The target was a DUF4286 family protein from Bacteroidales, possibly a single domain of it, and the binder was a nanobody (VHH).

Target sequence: MLAYNITFTMDYNVVNFWEQWIVQKFFPMMLETSLHSPKIFKVYTNATEQRIFTVQFLVESFSDYDSFQKDNEAAIIKQLAKTFGNDVVCFTSFIQEISLE

Starting nanobody: EVQLVESGGGLVQPGGSLRLSCAASGFTINFYDMSWVRQAPGKGLEWVSYIDDVDGTTNYADSVKGRFTISRDNSKNTLYLQMNSLRAEDTASYYCAREYDKDLKFSVWGQGTLVTVSS

Predicted starting complex, target first:
């Protein structure tokens, strides 16, 4: 399994606007790319002032990720910044499942 | 569209039990602090209980501690209030509310469900 993760950090009072944007804008935009099957994870930490969510998409191949990065990622990050400014900060990761046994 | 719908109210005898449900749509209940609030006939709003979005920590008004339990089922996107050892003074319309911010600028409220405790 290959996956693309976007981890979002925000204050509690932003969560409602972020959730609406995820459903109404972000998922439709991402599902027009080669990425698919999104899942949302709530990340629990001991830092109670912030809320952290990871959105994970499945990726079929390394070449699909490379094309997404070249063709789509910058526009998505720009749309995030335009929508939220500094109210939502994110980082991304591209991961491969490693089977043990 | 964001909605909260309360149900499970009714007539119950003193000492009885009742479970209220609050079904949420248009948002994910686990992302927010959620509360129960009640209004007795002819009186103002009284906060009853909350469950926080961080670790599920609960808190209760002194008048209901030990008798009421707030909970949620994230798979059903539903908040609950289990009310035990009901008393006449618990008679009220019960509302669930999403606590968006302590400022309550964008608070979401349900229509309420009536609980009547009488013999």
């Amino acid at each position: 399994m290959l996956a693309y993760n976007i981890t979002f950090t925000m204050d509690y009072n932003v969560v409602n606007f972020w959730e609406q944007w995820i459903v109404q804008k972000f998922f439709p935009m991402m599902l027009e790319t080669s990425l698919h099957s999104p899942k949302i994870f709530k990340v629990y930490t001991n830092a109670t002032e912030q809320r952290i969510f990871t959105v994970q998409f499945l990726v079929e191949s390394f070449s699909d990720y490379d094309s997404f990065q070249k063709d789509n990622e910058a526009a998505i990050i720009k749309q995030l910044a335009k929508t939220f400014g500094n109210d939502v900060v994110c980082f991304t990761s591209f991961i491969q499942e490693i089977s043990l046994e | 569209e964001v909605q909260l719908v309360e149900s499970g109210g009714g007539l119950v005898q003193p000492g009885g039990s009742l479970r209220l449900s609050c079904a949420a749509s248009g948002f994910t209940i686990n992302f927010y602090d959620m509360s129960w609030v009640r209004q007795a006939p002819g009186k103002g709003l009284e906060w009853v209980s909350y469950i926080d979005d961080v670790d599920g920590t609960t808190n209760y008004a002194d008048s209901v501690k030990g008798r009421f339990t707030i909970s949620r089922d994230n798979s059903k996107n539903t908040l609950y209030l289990q009310m035990n050892s009901l008393r006449a003074e618990d008679t009220a319309s019960y509302y669930c509310a999403r606590e968006y911010d302590k400022d309550l600028k964008f608070s979401v409220w349900g229509q309420g469900t009536l609980v009547t405790v009488s013999s």

The target site comprised helical residues Tyr12, Asn13, Val15, Asn16 and Glu19, strand residues Lys42, Arg51, Ile52 and Phe53, and loop residues Val43 and Tyr44. Numbering ran sequentially along each chain, with no antibody scheme. Structures and outcomes were computed, not measured, and each effect came from comparing predicted interfaces. Every step was built on and judged against the best design so far, initially the starting nanobody, which the prediction could not place reliably on the target.

Step 1, F27K/D33Y, was predicted to be damaging. In CDR1, an aromatic residue became positively charged and an acid became aromatic. Neither design settled into a dependable pose, so contacts could not explain the result, and the starting sequence stayed.

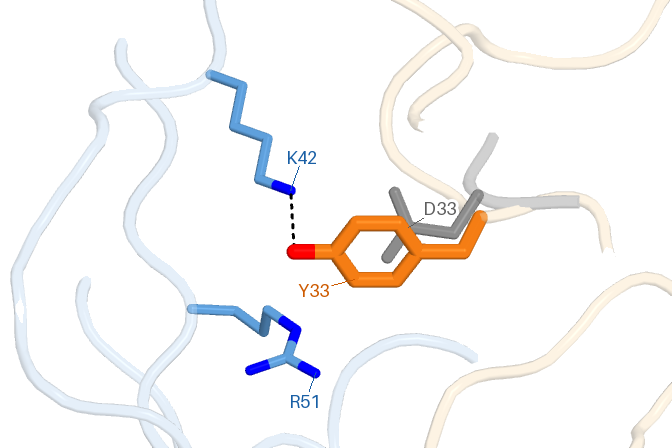
D33Y near target Lys42 and Arg51, with the old binder laid onto the new pose, the old side chain gray, the new one orange and target residues blue. The close-ups each come from a single predicted structure, whose polar contacts are dashed; some don't hold up in repeat predictions, and the text doesn't count them.

In step 2, R98Q/Y100F was predicted to be damaging. It removed a positive charge and a hydroxyl from CDR3. The nanobody's placement remained uncertain, leaving no contacts to interpret, and the pair was dropped.

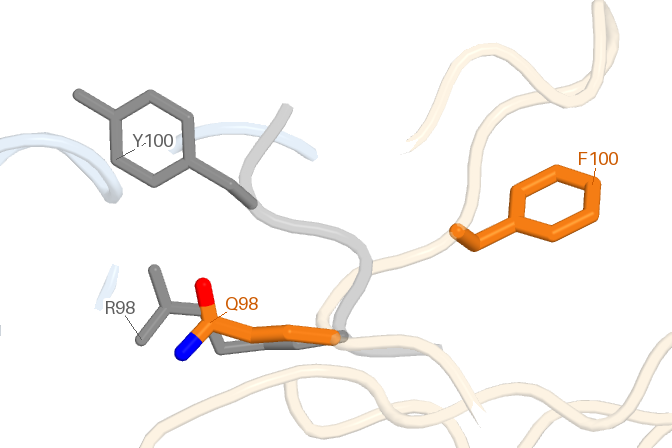
R98Q/Y100F, with the old binder laid onto the new pose and no target residue close enough to draw.

Step 3 introduced F31L/V54W, which was predicted to be advantageous. A well-defined pose appeared. Leu31 in CDR1 nestled against target Val15, Glu19 and Phe53. Trp54 in CDR2 lay against target Lys42, Tyr44, Arg51, Ile52 and Phe53, with backbone hydrogen bonds to Lys42 and Tyr44. Leucine plausibly suited the nonpolar patch, while a broad indole could cover aromatic rings and the long stems of basic side chains. Their separate contributions were unknown, and both were carried forward.

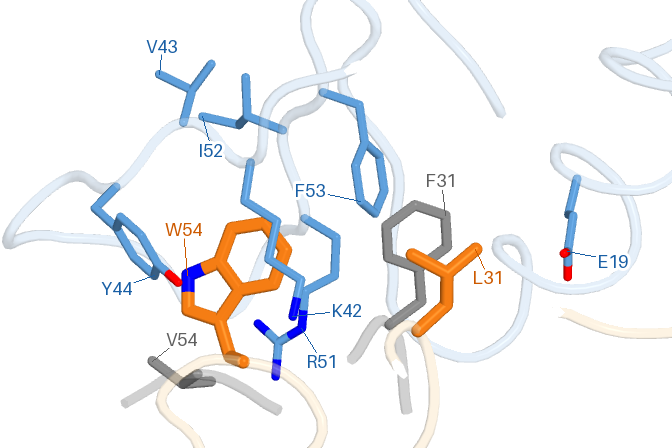
F31L/V54W with target Glu19, Lys42, Tyr44, Arg51, Ile52 and Phe53.

D101M/K102W, in step 4, was predicted to be severely damaging. In CDR3, Asp101 had touched and hydrogen-bonded to target Asn13, while Lys102 had rested on target Tyr12, close to the like charge of Arg51. With two bulky hydrophobic replacements, no reliable pose remained. Removing the possible repulsion evidently did not make up for the rest of the change, and the pair was discarded.

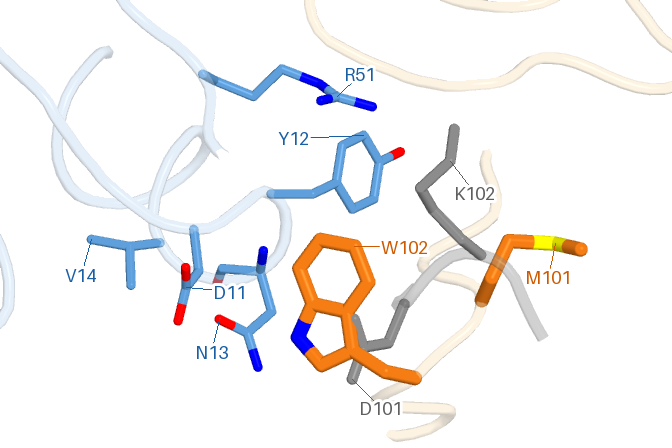
D101M/K102W laid onto the earlier pose, near target Tyr12, Asn13 and Arg51.

Step 5 tested L31I, predicted to be tolerated with essentially no change. Isoleucine met target Val15, Glu19 and Phe53 just as leucine had, suggesting that the patch accepted either branching pattern at this size. With nothing gained, Leu31 stayed.

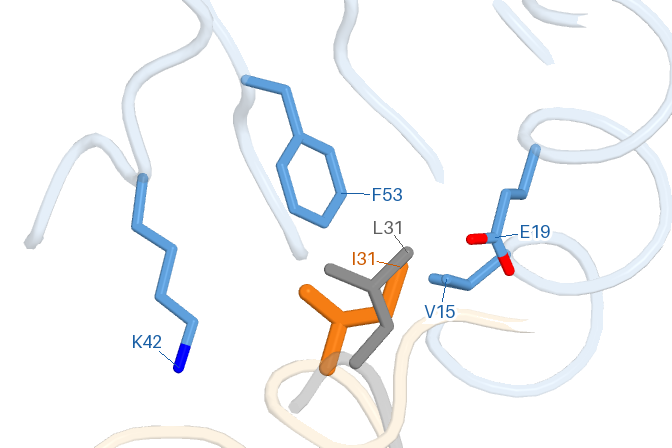
L31I with target Val15, Glu19, Lys42 and Phe53.

In step 6, W54K/Y100L/K102Y was predicted to be highly damaging. The binder lost its defined placement, including the Trp54 contacts, the Lys102 contact with target Tyr12, and the faint contact of Tyr100 with target Tyr12 and Asn13. Putting lysine in place of an indole beside target Lys42 and Arg51 was a plausible cause, though it was not isolated. None of the mutations was kept.

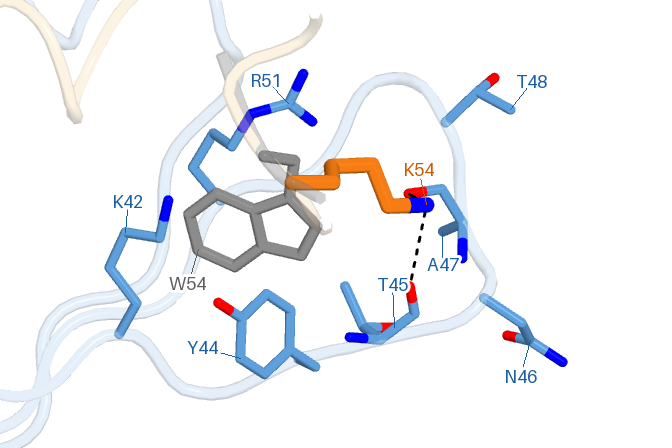
W54K with target Lys42, Tyr44, Thr48 and Arg51.

Step 7, L31F/R98E, was also predicted to be severely damaging. Leu31 had sat against target Val15, Glu19 and Phe53, and Arg98 had only grazed target Asn16. The variant could not be placed with confidence. The restored phenylalanine may have crowded the patch, or the charge reversal may have been unwelcome near target Glu19. Both were dropped.

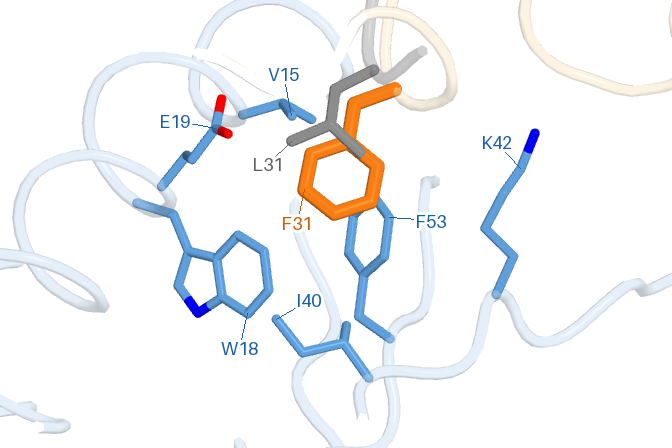
L31F with target Val15, Trp18, Glu19 and Phe53.

The single mutation L31V, in step 8, was predicted to be strongly damaging. Shortening this side chain was enough to leave the whole pose uncertain. Since isoleucine had worked, branching near the backbone was an unlikely culprit. Valine was probably too short to fill the space among target Val15, Glu19 and Phe53, and Leu31 was retained.

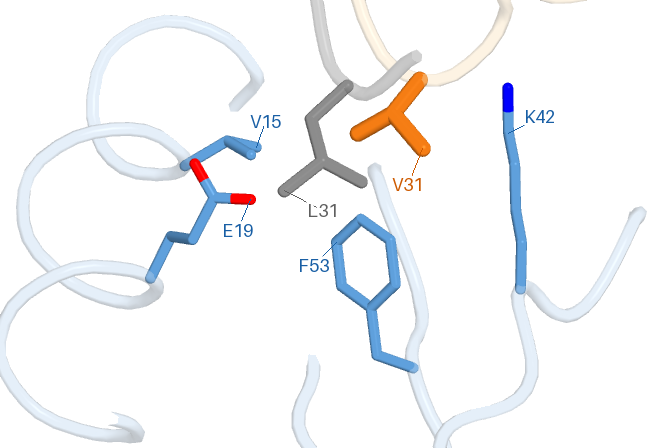
L31V with target Val15, Glu19, Lys42 and Phe53.

Step 9 brought D33S/D53L, predicted to be very damaging. Binder Asp33 had made a backbone hydrogen bond with target Tyr12. Binder Asp53 had touched that tyrosine, made a backbone hydrogen bond with target Lys42 and formed a salt bridge with target Arg51. No trustworthy pose survived. Leucine could not replace the charge pairing, a likely but unseparated cost, and both aspartates stayed.

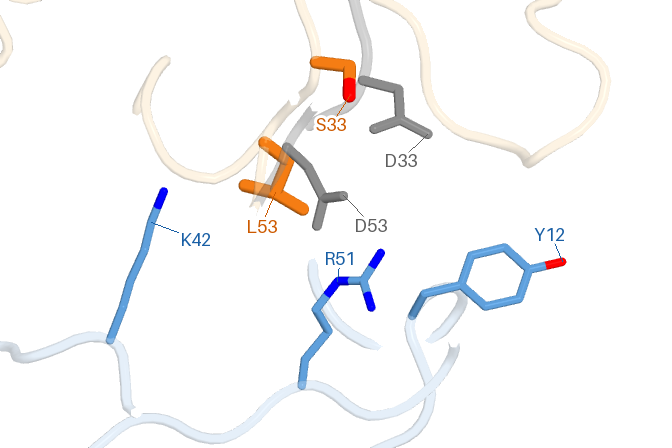
D33S/D53L with target Tyr12, Lys42 and Arg51.

For step 10, G26F/E99D/Y100F was predicted to be advantageous. Glu99 had made a backbone hydrogen bond with target Tyr12, whereas the shorter Asp99 both hydrogen-bonded to that residue and lay against it. Neither Phe26 nor Phe100 touched the target steadily. Asp101 lost its contact with target Asn13, and Lys102 left target Tyr12 and Arg51. CDR3 may have settled more favorably, but no single mutation could be credited. All three entered the best design so far.

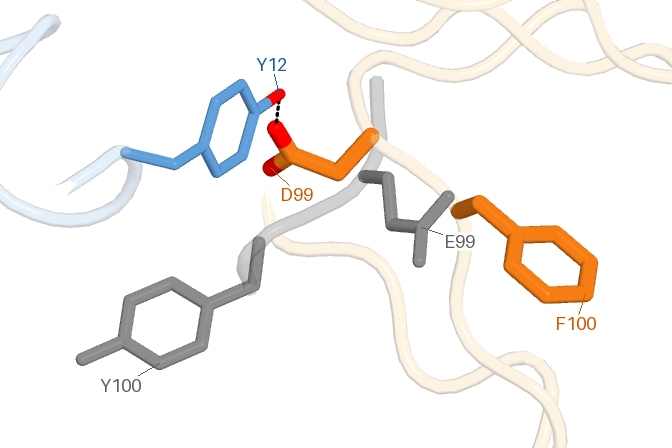
E99D and Y100F with target Tyr12.

T28S/N30L, in step 11, was predicted to be damaging. In CDR1, Thr28 had bonded to target Glu19, and Asn30 to target Lys42, through both backbone and side-chain hydrogen bonds. Ser28 and Leu30 kept only the backbone bonds, although leucine also leaned on the lysine. Trp54 lost its packing against target Lys42, Ile52 and Phe53, suggesting that the disturbance had spread to CDR2. The pair was rejected.

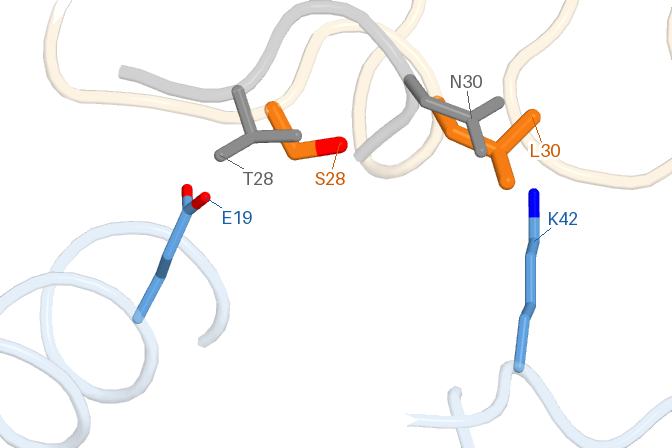
T28S/N30L with target Glu19 and Lys42.

Step 12 applied T28S alone, and it was predicted to be tolerated, with little difference either way. Serine preserved the hydrogen bonding to target Glu19, so the threonine methyl seemed dispensable. Asn30 lost its side-chain bond to target Lys42 without evident cost. This pointed to N30L as the trouble in step 11, perhaps through the disturbed Trp54 packing more than the missing bond. Thr28 remained.

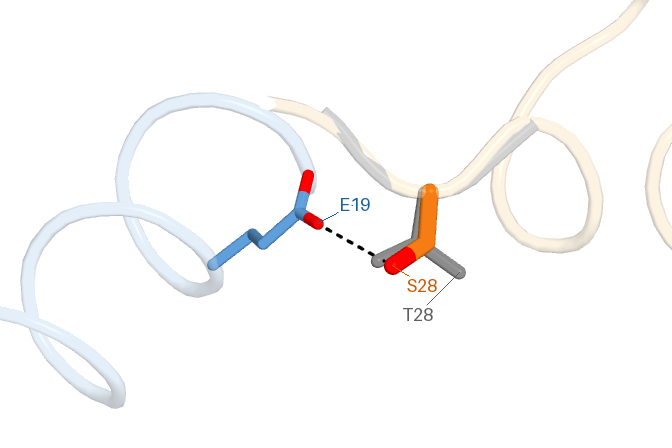
T28S with target Glu19.

In step 13, I29L/S107D was predicted to be advantageous. Neither position, in CDR1 and CDR3 respectively, touched the target consistently before or after. Elsewhere, Asp99 switched to a backbone hydrogen bond with target Tyr12, Lys102 returned to that tyrosine and the vicinity of target Arg51, and Trp54 lost touch with target Ile52. These shifts did not clearly explain the gain, which may have come indirectly from loop shape. Both mutations were kept.

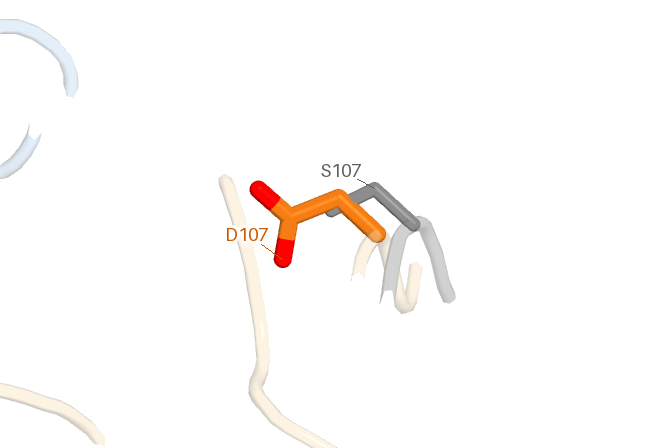
S107D, with no target residue close enough to draw.

Step 14, T28S/W54I, was predicted to be damaging. Ser28 held the bonds to target Glu19, while Asn30 again lost its side-chain bond to target Lys42. Trp54 had spanned target Lys42, Tyr44, Arg51 and Phe53, with a backbone hydrogen bond to Tyr44, but isoleucine reached only Arg51. As T28S had been neutral earlier, the smaller surface at position 54 was the likelier cause. The variant was set aside.

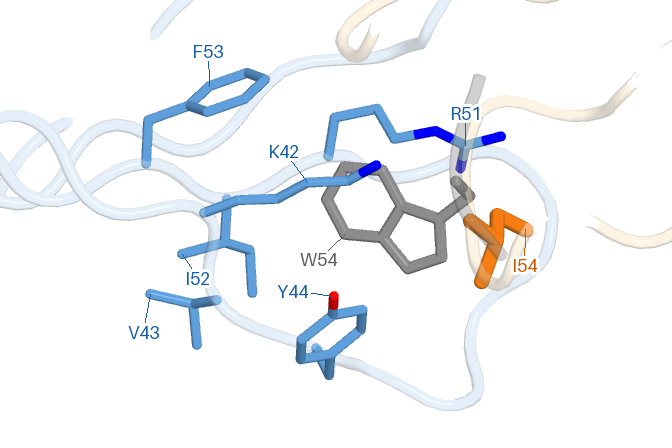
W54I with target Lys42, Tyr44, Arg51 and Phe53.

T28S/L31V/D101T, in step 15, was predicted to be severely damaging. Ser28 only brushed target Glu19, Val31 kept target Phe53 but lost Val15 and Glu19, and position 101 remained marginal against target Tyr12. The hydrogen bonds from Asn30's side chain to target Lys42 and from Trp54 to target Tyr44 disappeared. New contacts, including a salt bridge from Arg98 to target Glu19, did not compensate. The result was consistent with valine being too short, as in step 8, and nothing was kept.

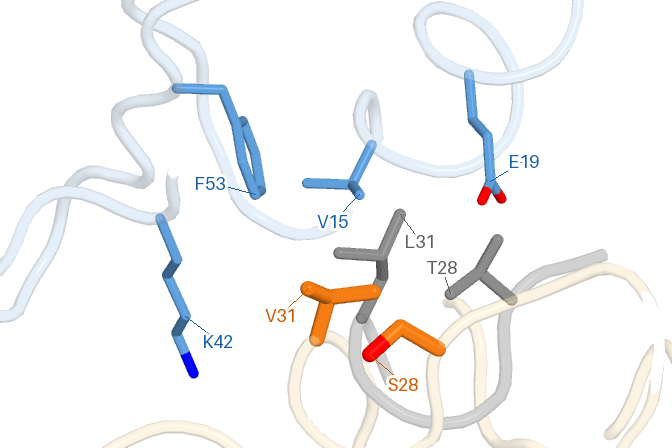
L31V and T28S with target Val15, Glu19, Lys42 and Phe53.

Step 16 tried L31S/R98H/D99T, predicted to be highly damaging. The pose became unreliable, taking with it the Leu31 packing, the hydrogen bond from Arg98 to target Asn16 and the backbone bond from Asp99 to target Tyr12. A small polar serine probably served the nonpolar patch poorly, though the CDR3 mutations may have contributed. The best design so far was unchanged.

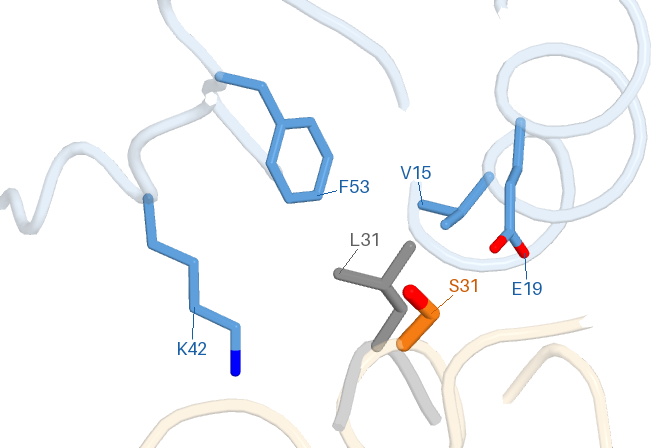
L31S laid onto the earlier pose, with target Val15, Glu19, Lys42 and Phe53.

In step 17, F100T was predicted to be advantageous. Phe100 had by then come to rest on target Phe17. Threonine lay against target Asn16 instead, and binder Tyr32 gained packing against target Glu19. A compact, partly polar side chain may have suited the asparagine and let the neighboring loop sit closer to the helix. The mutation was carried forward.

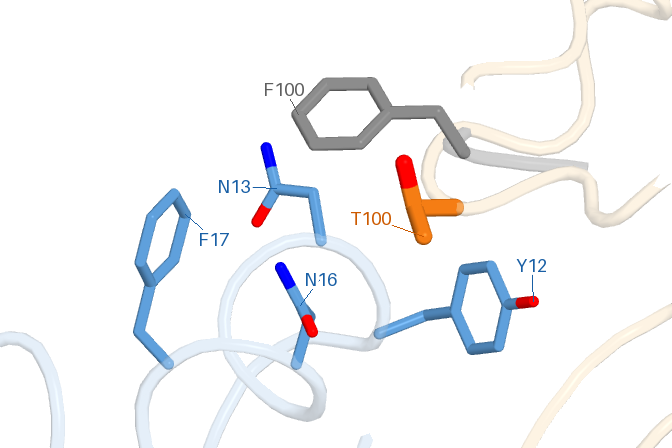
F100T with target Tyr12, Asn13, Asn16 and Phe17.

Step 18, D53Y/T100R, was predicted to be strongly damaging. Tyrosine removed the charge that binder Asp53 had paired with target Arg51, and arginine put a long cation where Thr100 had met target Asn16. Either could have caused the loss of a credible pose, and both were rejected.

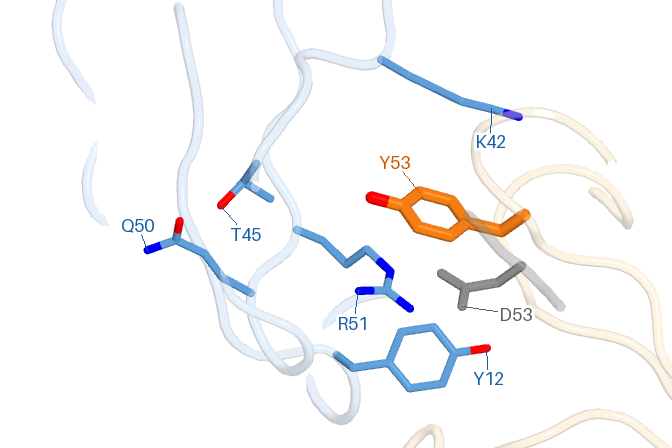
D53Y with target Tyr12, Lys42 and Arg51.

D33K/D53Y, in step 19, was predicted to be severely damaging. The prediction could no longer place the binder, whose two aspartates had engaged target Tyr12, Lys42 and Arg51. Removing both acids and adding a lysine probably clashed with this basic surface. Every variant lacking Asp53 had fared badly, although none changed it alone. This pair too was dropped.

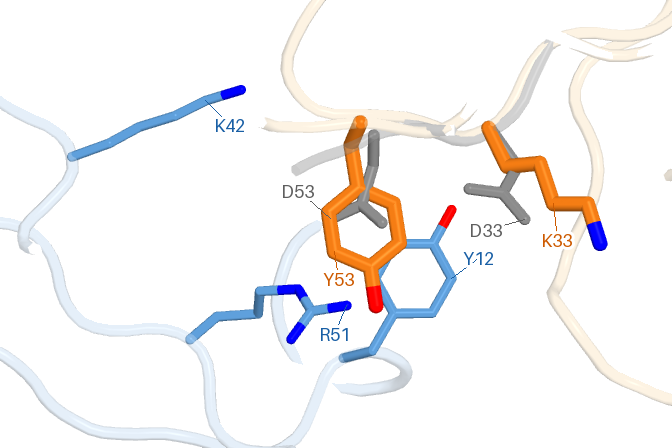
D33K/D53Y laid onto the earlier pose, with target Tyr12, Lys42 and Arg51.

The best design overall came from step 17 and carried G26F/I29L/F31L/V54W/E99D/Y100T/S107D relative to the start. It was predicted to be far better than the starting nanobody, with a confidently modelled interface.

Final nanobody: EVQLVESGGGLVQPGGSLRLSCAASFFTLNLYDMSWVRQAPGKGLEWVSYIDDWDGTTNYADSVKGRFTISRDNSKNTLYLQMNSLRAEDTASYYCARDTDKDLKFDVWGQGTLVTVSS

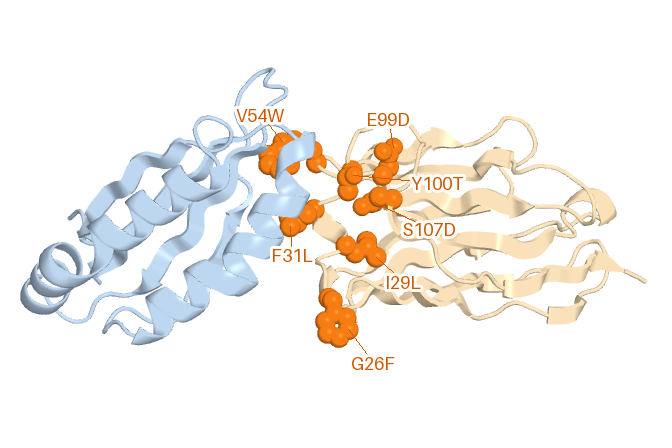
The final complex, with the target pale blue, the binder pale orange and side chains that differ from the start shown as orange spheres.

Overall, the predictions favored two hydrophobic anchors on the binder: leucine or isoleucine at 31 against target Val15, Glu19 and Phe53, and tryptophan at 54 across target Lys42, Tyr44, Arg51 and Phe53. Around them, they favored an acid at 53 facing target Arg51, a hydroxyl at 28 for target Glu19, and asparagine over leucine at 30 beside target Lys42. Along the target helix, threonine was preferred to phenylalanine at 100. Binder Tyr32 met target Val15, Asn16 and Glu19, Arg98 bonded to Asn16, and Asp33, Asp99 and Lys102 engaged Tyr12, though none of these was tested alone.

The clearest thing to avoid was shortening position 31 to valine. Combined mutations also argued against losing the indole at 54, removing the acids at 33 and 53, or making 101 and 102 bulky and hydrophobic. Binder Lys102 and framework Arg72 remained near the like charges of target Arg51 and Lys42, respectively, but nothing established that removing either charge would improve predicted binding.